Mutating a minibinder against ribosomal protein bS20

The target is the bacterial small ribosomal subunit protein bS20.

Target sequence: MPTTKSAKKRLRQSNEKRAINRATKSSVKTQIRKVREAVTAGDFTTATTEFNKAASKLDRAGAKRVIHPNVASRTKSRLSAMLKKAKAAKPAT

Starting binder sequence: HREGIRLVYAIVRLIIAISATRTRRIYDIAARLKAAVKAAGAGPDAVDDADDRIDDRAMGAIDRVIDIQIRGIKAALRLLRLLQ

Backbone model:
């Protein structure tokens, strides 16, 4: 069983890491939301900008193992495909 | 055939407007559920768990809305090609 001093240090570090991971997840979720909202609104300029931000955040979150790298890669691929399909479906003017 | 083409463009705009409204409603419902969990005095870990579950369900629902939108627009564009 660890000493009281060692246990306090481990608890503080665990709490700080949990907070960092939560902020990272929230940031990723926000970017994904912005991409989806822009696509459903038909604003593909914004959707492309927000996708680039989302892809970067997904890559970082996967690299840090905050989310599984396979989940990050699959999510990025699905968003990219969704954006490409939605752009191709827009009628010509 | 000009009236047909105008109708197809009107349908596409309607599909986009409906999908945007549905997406906003899904996010609004999710936000109210998250606020209710926090207002109930749940601890920070329970709030984080609820947020993840609520967001996961909202994302699934929004993915279905977008899939319907894309399929509807593709169908409308096929009809537009036939009218030209």
């Amino acid at each position: 069983m660890p000493t009281t001093k060692s246990a306090k240090k481990r608890l503080r570090q665990s709490n700080e890491k949990r907070a960092i991971n939560r902020a990272t997840k929230s940031s990723v979720k926000t970017q994904i939301r912005k991409v989806r909202e822009a696509v459903t609104a038909g604003d593909f300029t914004t959707a492309t900008t927000e996708f680039n931000k989302a892809a970067s955040k997904l890559d970082r979150a996967g690299a840090k193992r905050v989310i599984h790298p396979n989940v990050a890669s699959r999510t990025k691929s699905r968003l990219s495909a969704m954006l490409k399909k939605a752009k191709a479906a827009k009628p010509a003017t | 055939h000009r009236e047909g083409i105008r109708l197809v463009y009107a349908i596409v705009r309607l599909i986009i407007a409906i999908s945007a409204t549905r997406t906003r409603r899904i996010y609004d419902i999710a936000a109210r559920l998250k606020a209710a969990v926090k207002a109930a005095g749940a601890g920070p870990d329970a709030v984080d768990d609820a947020d993840d579950r609520i967001d996961d369900r909202a994302m699934g629902a929004i993915d279905r809305v977008i899939d319907i939108q894309i399929r509807g627009i593709k169908a409308a564009l096929r009809l537009l090609r036939l009218l030209q």

All structures and binding outcomes here come from computation rather than measurement.

Take I62, on the binder's second helix, which rests against the target's R36. Is I62V harmful or helpful? Very helpful, by prediction. V62 still meets R36, so the contacts don't explain the gain, though the smaller side chain may fit more easily. This design replaces the start as the reference, on which further mutations are made and judged.

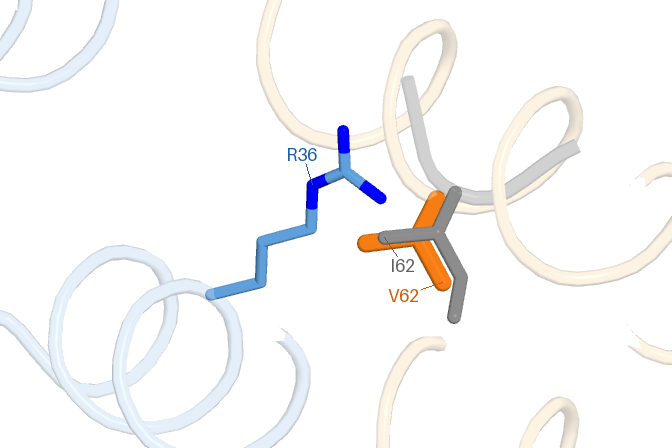
I62V beside target R36, with the old side chain gray, the new one orange and the target residue blue. Only one of the repeated predictions is pictured each time, with dashes for its possible hydrogen bonds; some don't hold up in repeat predictions, and the text doesn't count them.

On the binder's first helix, Y27 lies against target R33 and E37. Does Y27I damage the interface? Yes, predicted binding suffers badly. Isoleucine reaches both partners, and other contacts shift, including a lost salt bridge from binder D63 to target R78. Tyrosine's broad ring probably covers those long charged side chains better.

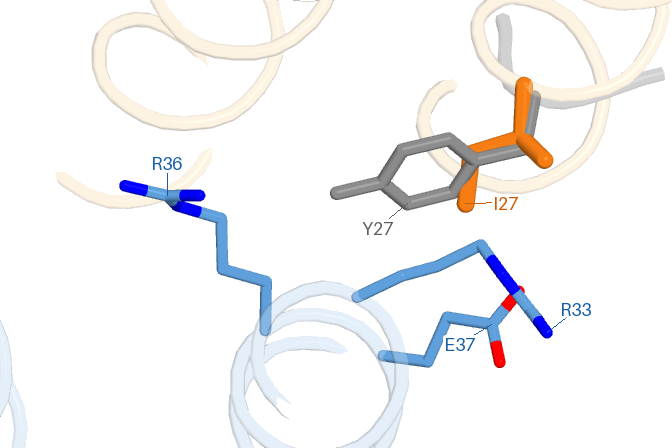
Y27I with target R33, R36 and E37.

The binder's I70, on the second helix, sits against target K85 and A86. What is the verdict on I70S? Detrimental, as modelled. Serine only grazes target A86 and A89, and binder Q69 and K74 lose packing too. A small polar group presumably cannot fill isoleucine's space.

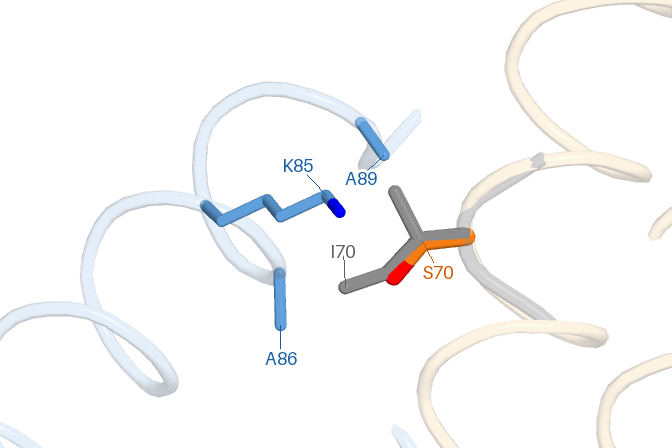
I70S with target K85, A86 and A89.

S19, on the binder's first helix, only brushes target T40. Does S19N enhance affinity over the reference? No, predicted affinity is greatly diminished. Asparagine makes no closer contact, while binder D63 loses its bridge to target R78 and binder Q69 its hydrogen bond to the T40 backbone. Perhaps only a small residue fits here.

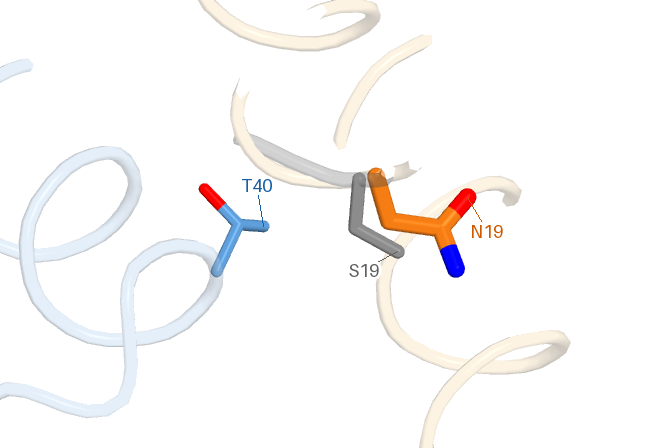
S19N beside target T40.

Return to binder Y27, lying against target R33 and E37. Does Y27T help or harm? It appears to harm predicted binding severely. Threonine hardly reaches R33, and binder A20 and T23 lose their packing against target A41 and T40. The large ring may help seat this whole stretch of helix.

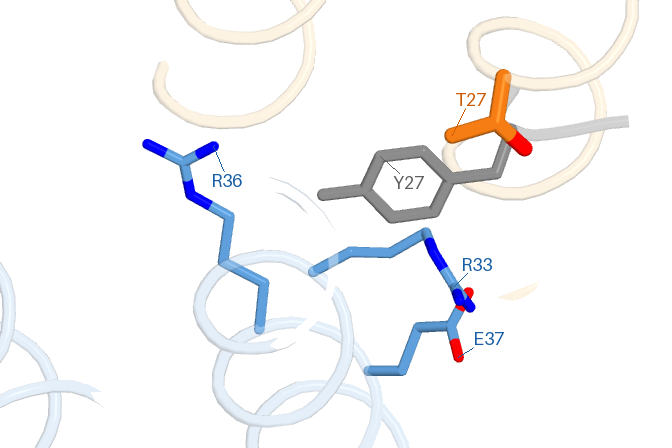
Y27T with target R33, R36 and E37.

I66, on the binder's second helix, nestles among target R36, T40 and M82. Would you expect I66E to damage the interface? It likely does, and heavily. The prediction settles on no reliable arrangement of the complex, so there are no new contacts to read. Burying a charge probably costs more than the nearby arginine can repay.

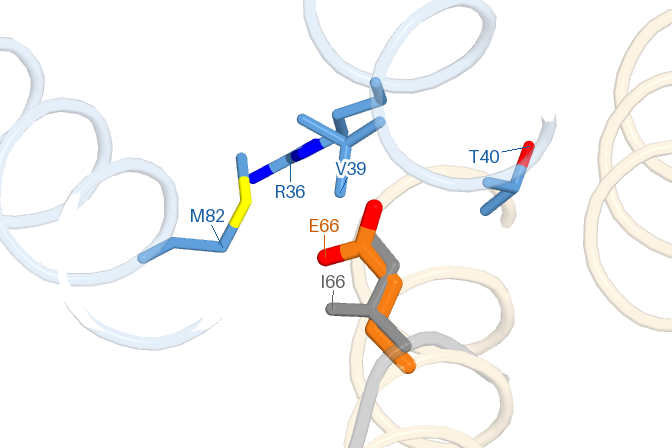
I66E laid onto the reference's pose, with target R36, V39, T40 and M82.

Along the same helix, binder M59 leans on target R36. The verdict on M59D? Beneficial, by prediction. Aspartate keeps the packing and adds a salt bridge to R36, which plausibly outweighs the loss of the bridge from binder D63 to target R78. The reference now carries I62V and M59D.

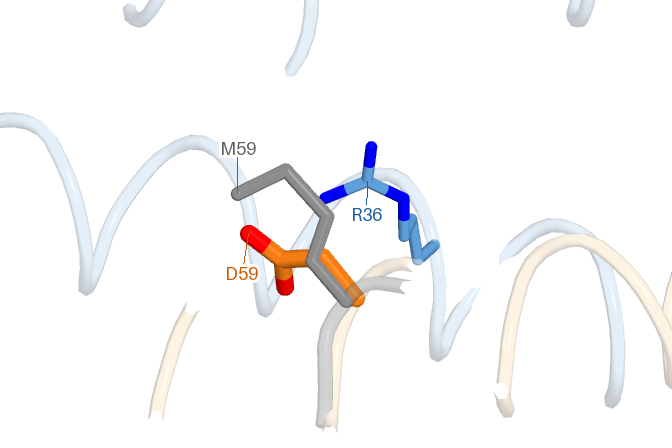
M59D beside target R36.

Toward the end of the second helix, binder L77 touches P91 in the target's tail. Does L77N raise affinity? No, computed affinity is comparable, and the reference stays. Asparagine instead hydrogen-bonds to the backbone of target A89, and binder Y9 and I73 gain contacts nearby. These gains may offset the lost hydrophobic contact.

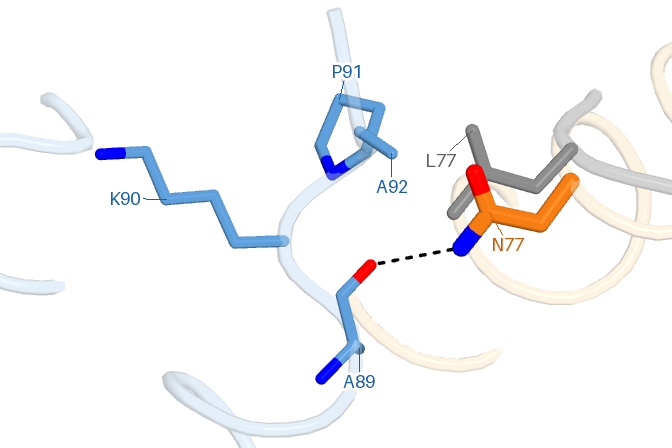
L77N with target A89, K90, P91 and A92.

At that helix's other end, binder D45 has only a marginal contact with target R18. Is D45E harmful or helpful? Neither, the prediction suggests, so it is not kept. Glutamate finds no steady partner, and binder D52 loses a salt bridge to target K25. This edge of the interface seems to contribute little.

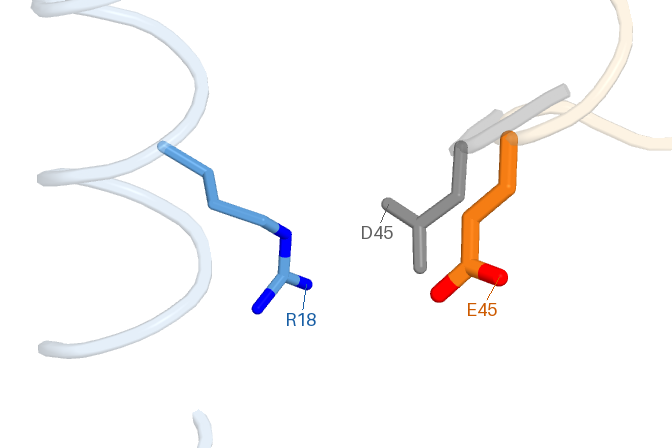
D45E beside target R18.

Consider binder I70 again, against target K85 and A86. Can you tell whether I70M damages the interface? Yes, predicted binding suffers. Methionine touches the same residues, so the contacts alone give no reason. Its flexible, unbranched chain may fit less snugly than isoleucine.

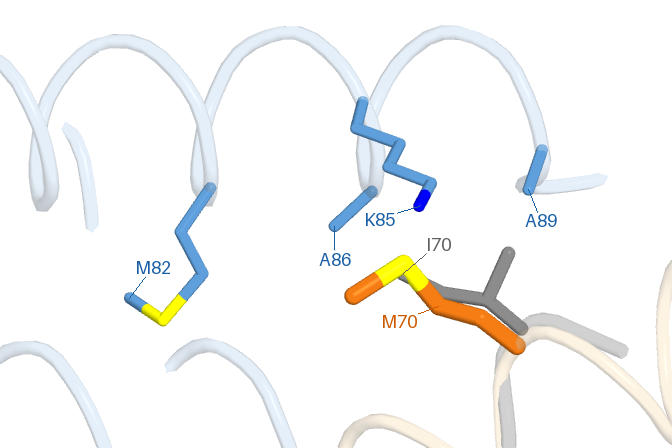
I70M with target M82, K85, A86 and A89.

I16, on the binder's first helix, rests on target A41. Your verdict on I16N? Neutral, as computed, and the reference is unchanged. Asparagine skims target T40, A41 and G42, while binder T23 loses its hydrogen bond to T40. The hydrophobic contact at position 16 looks dispensable.

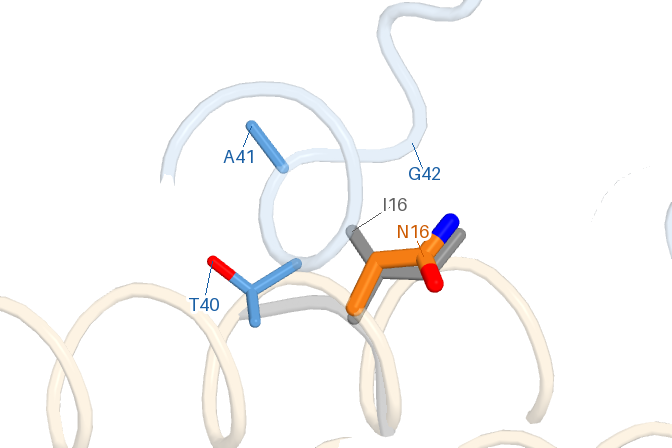
I16N with target T40, A41 and G42.

Binder T23, on the same helix, touches target E37 and T40 and hydrogen-bonds to the latter. Does the T23N design bind more tightly than the reference? No, it is expected to bind comparably, and is set aside. Asparagine preserves the hydrogen bond, although binder V12, I16 and A20 lose their packing. Those contacts probably bear little load.

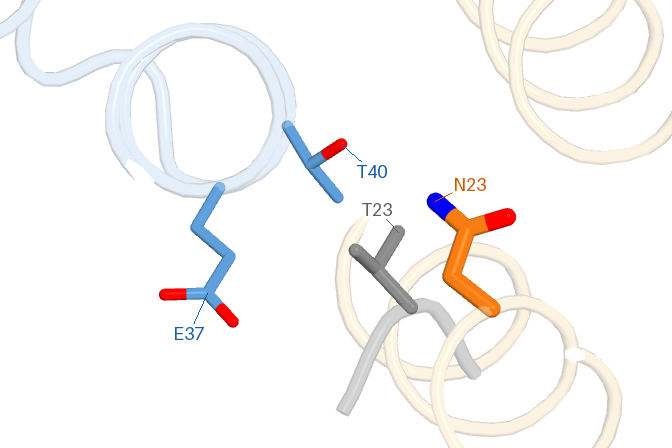
T23N with target E37 and T40.

What about glutamine where binder I70 meets target K85 and A86: is I70Q helpful or harmful? Harmful, according to the prediction. Glutamine keeps both partners, as methionine does. With serine, methionine and glutamine all falling short, the likely preference is for isoleucine's combination of branched shape and hydrophobicity.

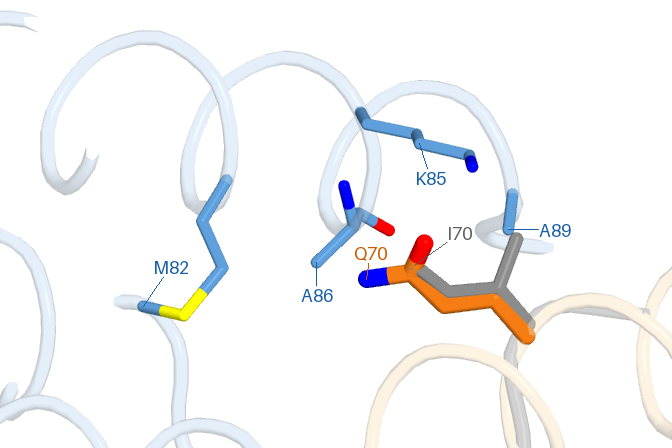
I70Q with target M82, K85, A86 and A89.

One turn further along, binder K74 lies against target A89. Does K74F hurt the interface? Yes, modelled binding weakens. Phenylalanine touches target A88 as well as A89, while binder Q69 loses its hydrogen bond to target T40. The contacts offer no clear cause, though a hydrophobic ring may be poorly suited to a partly exposed site.

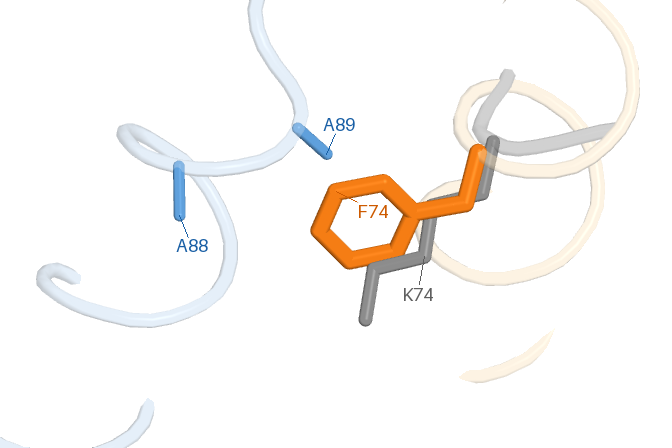
K74F with target A88 and A89.

In the current reference, binder I66 contacts target R36, V39, T40 and M82. What is the verdict on I66V? Neutral, by prediction, so isoleucine stays. Valine retains only V39 and M82, which suggests that covering these hydrophobic residues is the main job of this position.

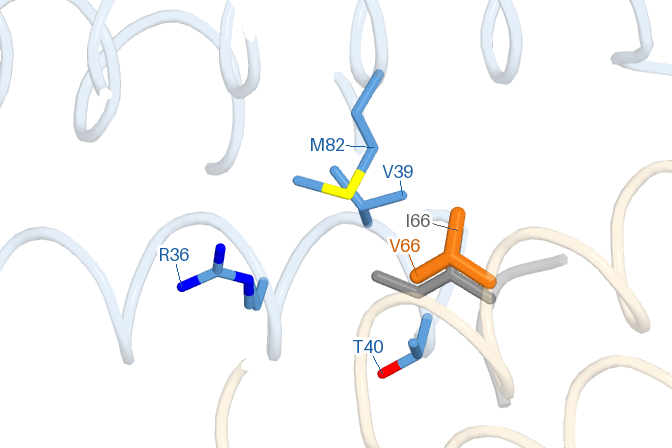
I66V with target R36, V39, T40 and M82.

I73, on the binder's second helix, scarcely reaches target A89 and P91. Does I73Y show enhanced affinity over the reference? Yes, predicted affinity is enhanced. Tyrosine lies against target A89, K90 and P91, and binder Y9 gains packing and a backbone hydrogen bond with target A92. The larger side chain probably closes a gap, and aromatic rings often pair well with proline. I73Y joins the reference.

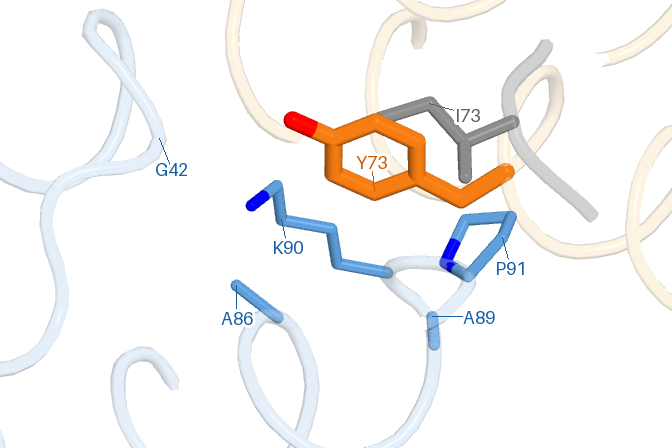
I73Y with target G42, A86, A89, K90 and P91.

A turn earlier, binder Q69 touches target T40 and hydrogen-bonds to its backbone. Is Q69A harmful or helpful? Apparently neither, as modelled, and glutamine is retained. Alanine makes no lasting contact, but binder S19 now settles against T40. Either that compensates or the hydrogen bond is worth little, so its loss in earlier designs need not explain their outcomes.

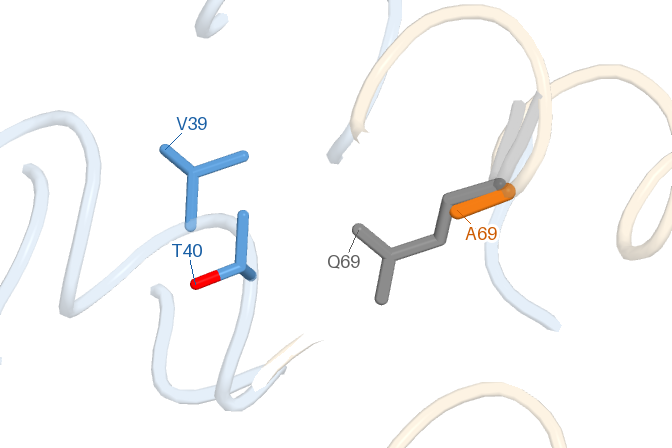
Q69A with target V39 and T40.

Now put aspartate in place of binder I66, amid target R36, V39, T40 and M82. Does I66D damage the interface? Yes, binding is predicted to suffer greatly, and no dependable pose emerges. As with glutamate, the likely trouble is a charge forced against a hydrophobic patch.

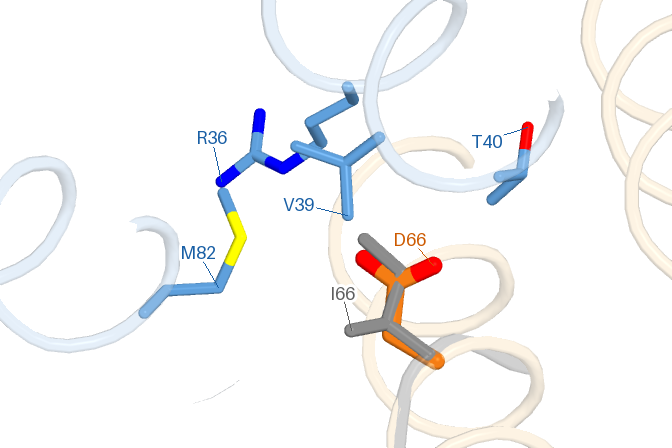
I66D laid onto the reference's pose, with target R36, V39, T40 and M82.

The best design of the series therefore carries M59D, I62V and I73Y. It ranks far above the start in predicted binding, and its interface is modelled with confidence.

Final binder sequence: HREGIRLVYAIVRLIIAISATRTRRIYDIAARLKAAVKAAGAGPDAVDDADDRIDDRADGAVDRVIDIQIRGYKAALRLLRLLQ

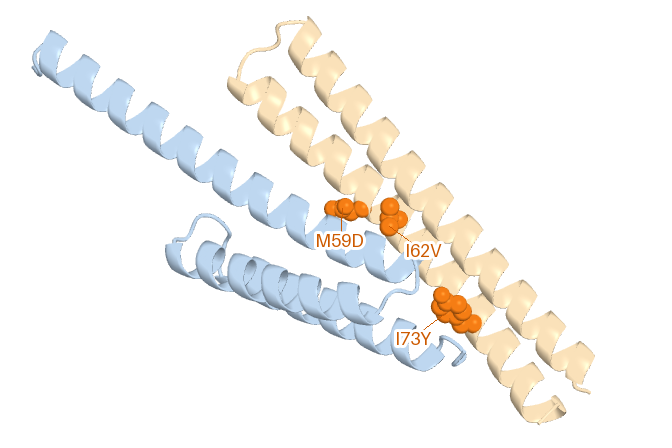
The whole final complex, with the target pale blue, the binder pale orange and the side chains that differ from the start as orange spheres.

So what does this target want from a binder? The predictions favor a second helix whose chemistry changes along its length. First come acids facing the target's basic residues: binder D48 pairs with target R22, D52 with K25 and K29, D55 with K29, and D59 and D63 with R36. Beside that arginine, valine is strongly preferred to isoleucine at binder position 62. Next come branched hydrophobic residues: isoleucine or valine at 66 for target V39 and M82, and isoleucine at 70 for target K85 and A86. Then tyrosine at 73 covers target A89 to P91. On the binder's first helix, the predictions favor tyrosine at 27, against target R33 and E37, and the small serine at 19.

They argue against acids at binder position 66, smaller residues at 27, asparagine at 19, phenylalanine at 74, and serine, methionine or glutamine at 70. Binder positions 16, 23, 45, 69 and 77 each tolerate the one substitution tried, and look like the safest places to vary.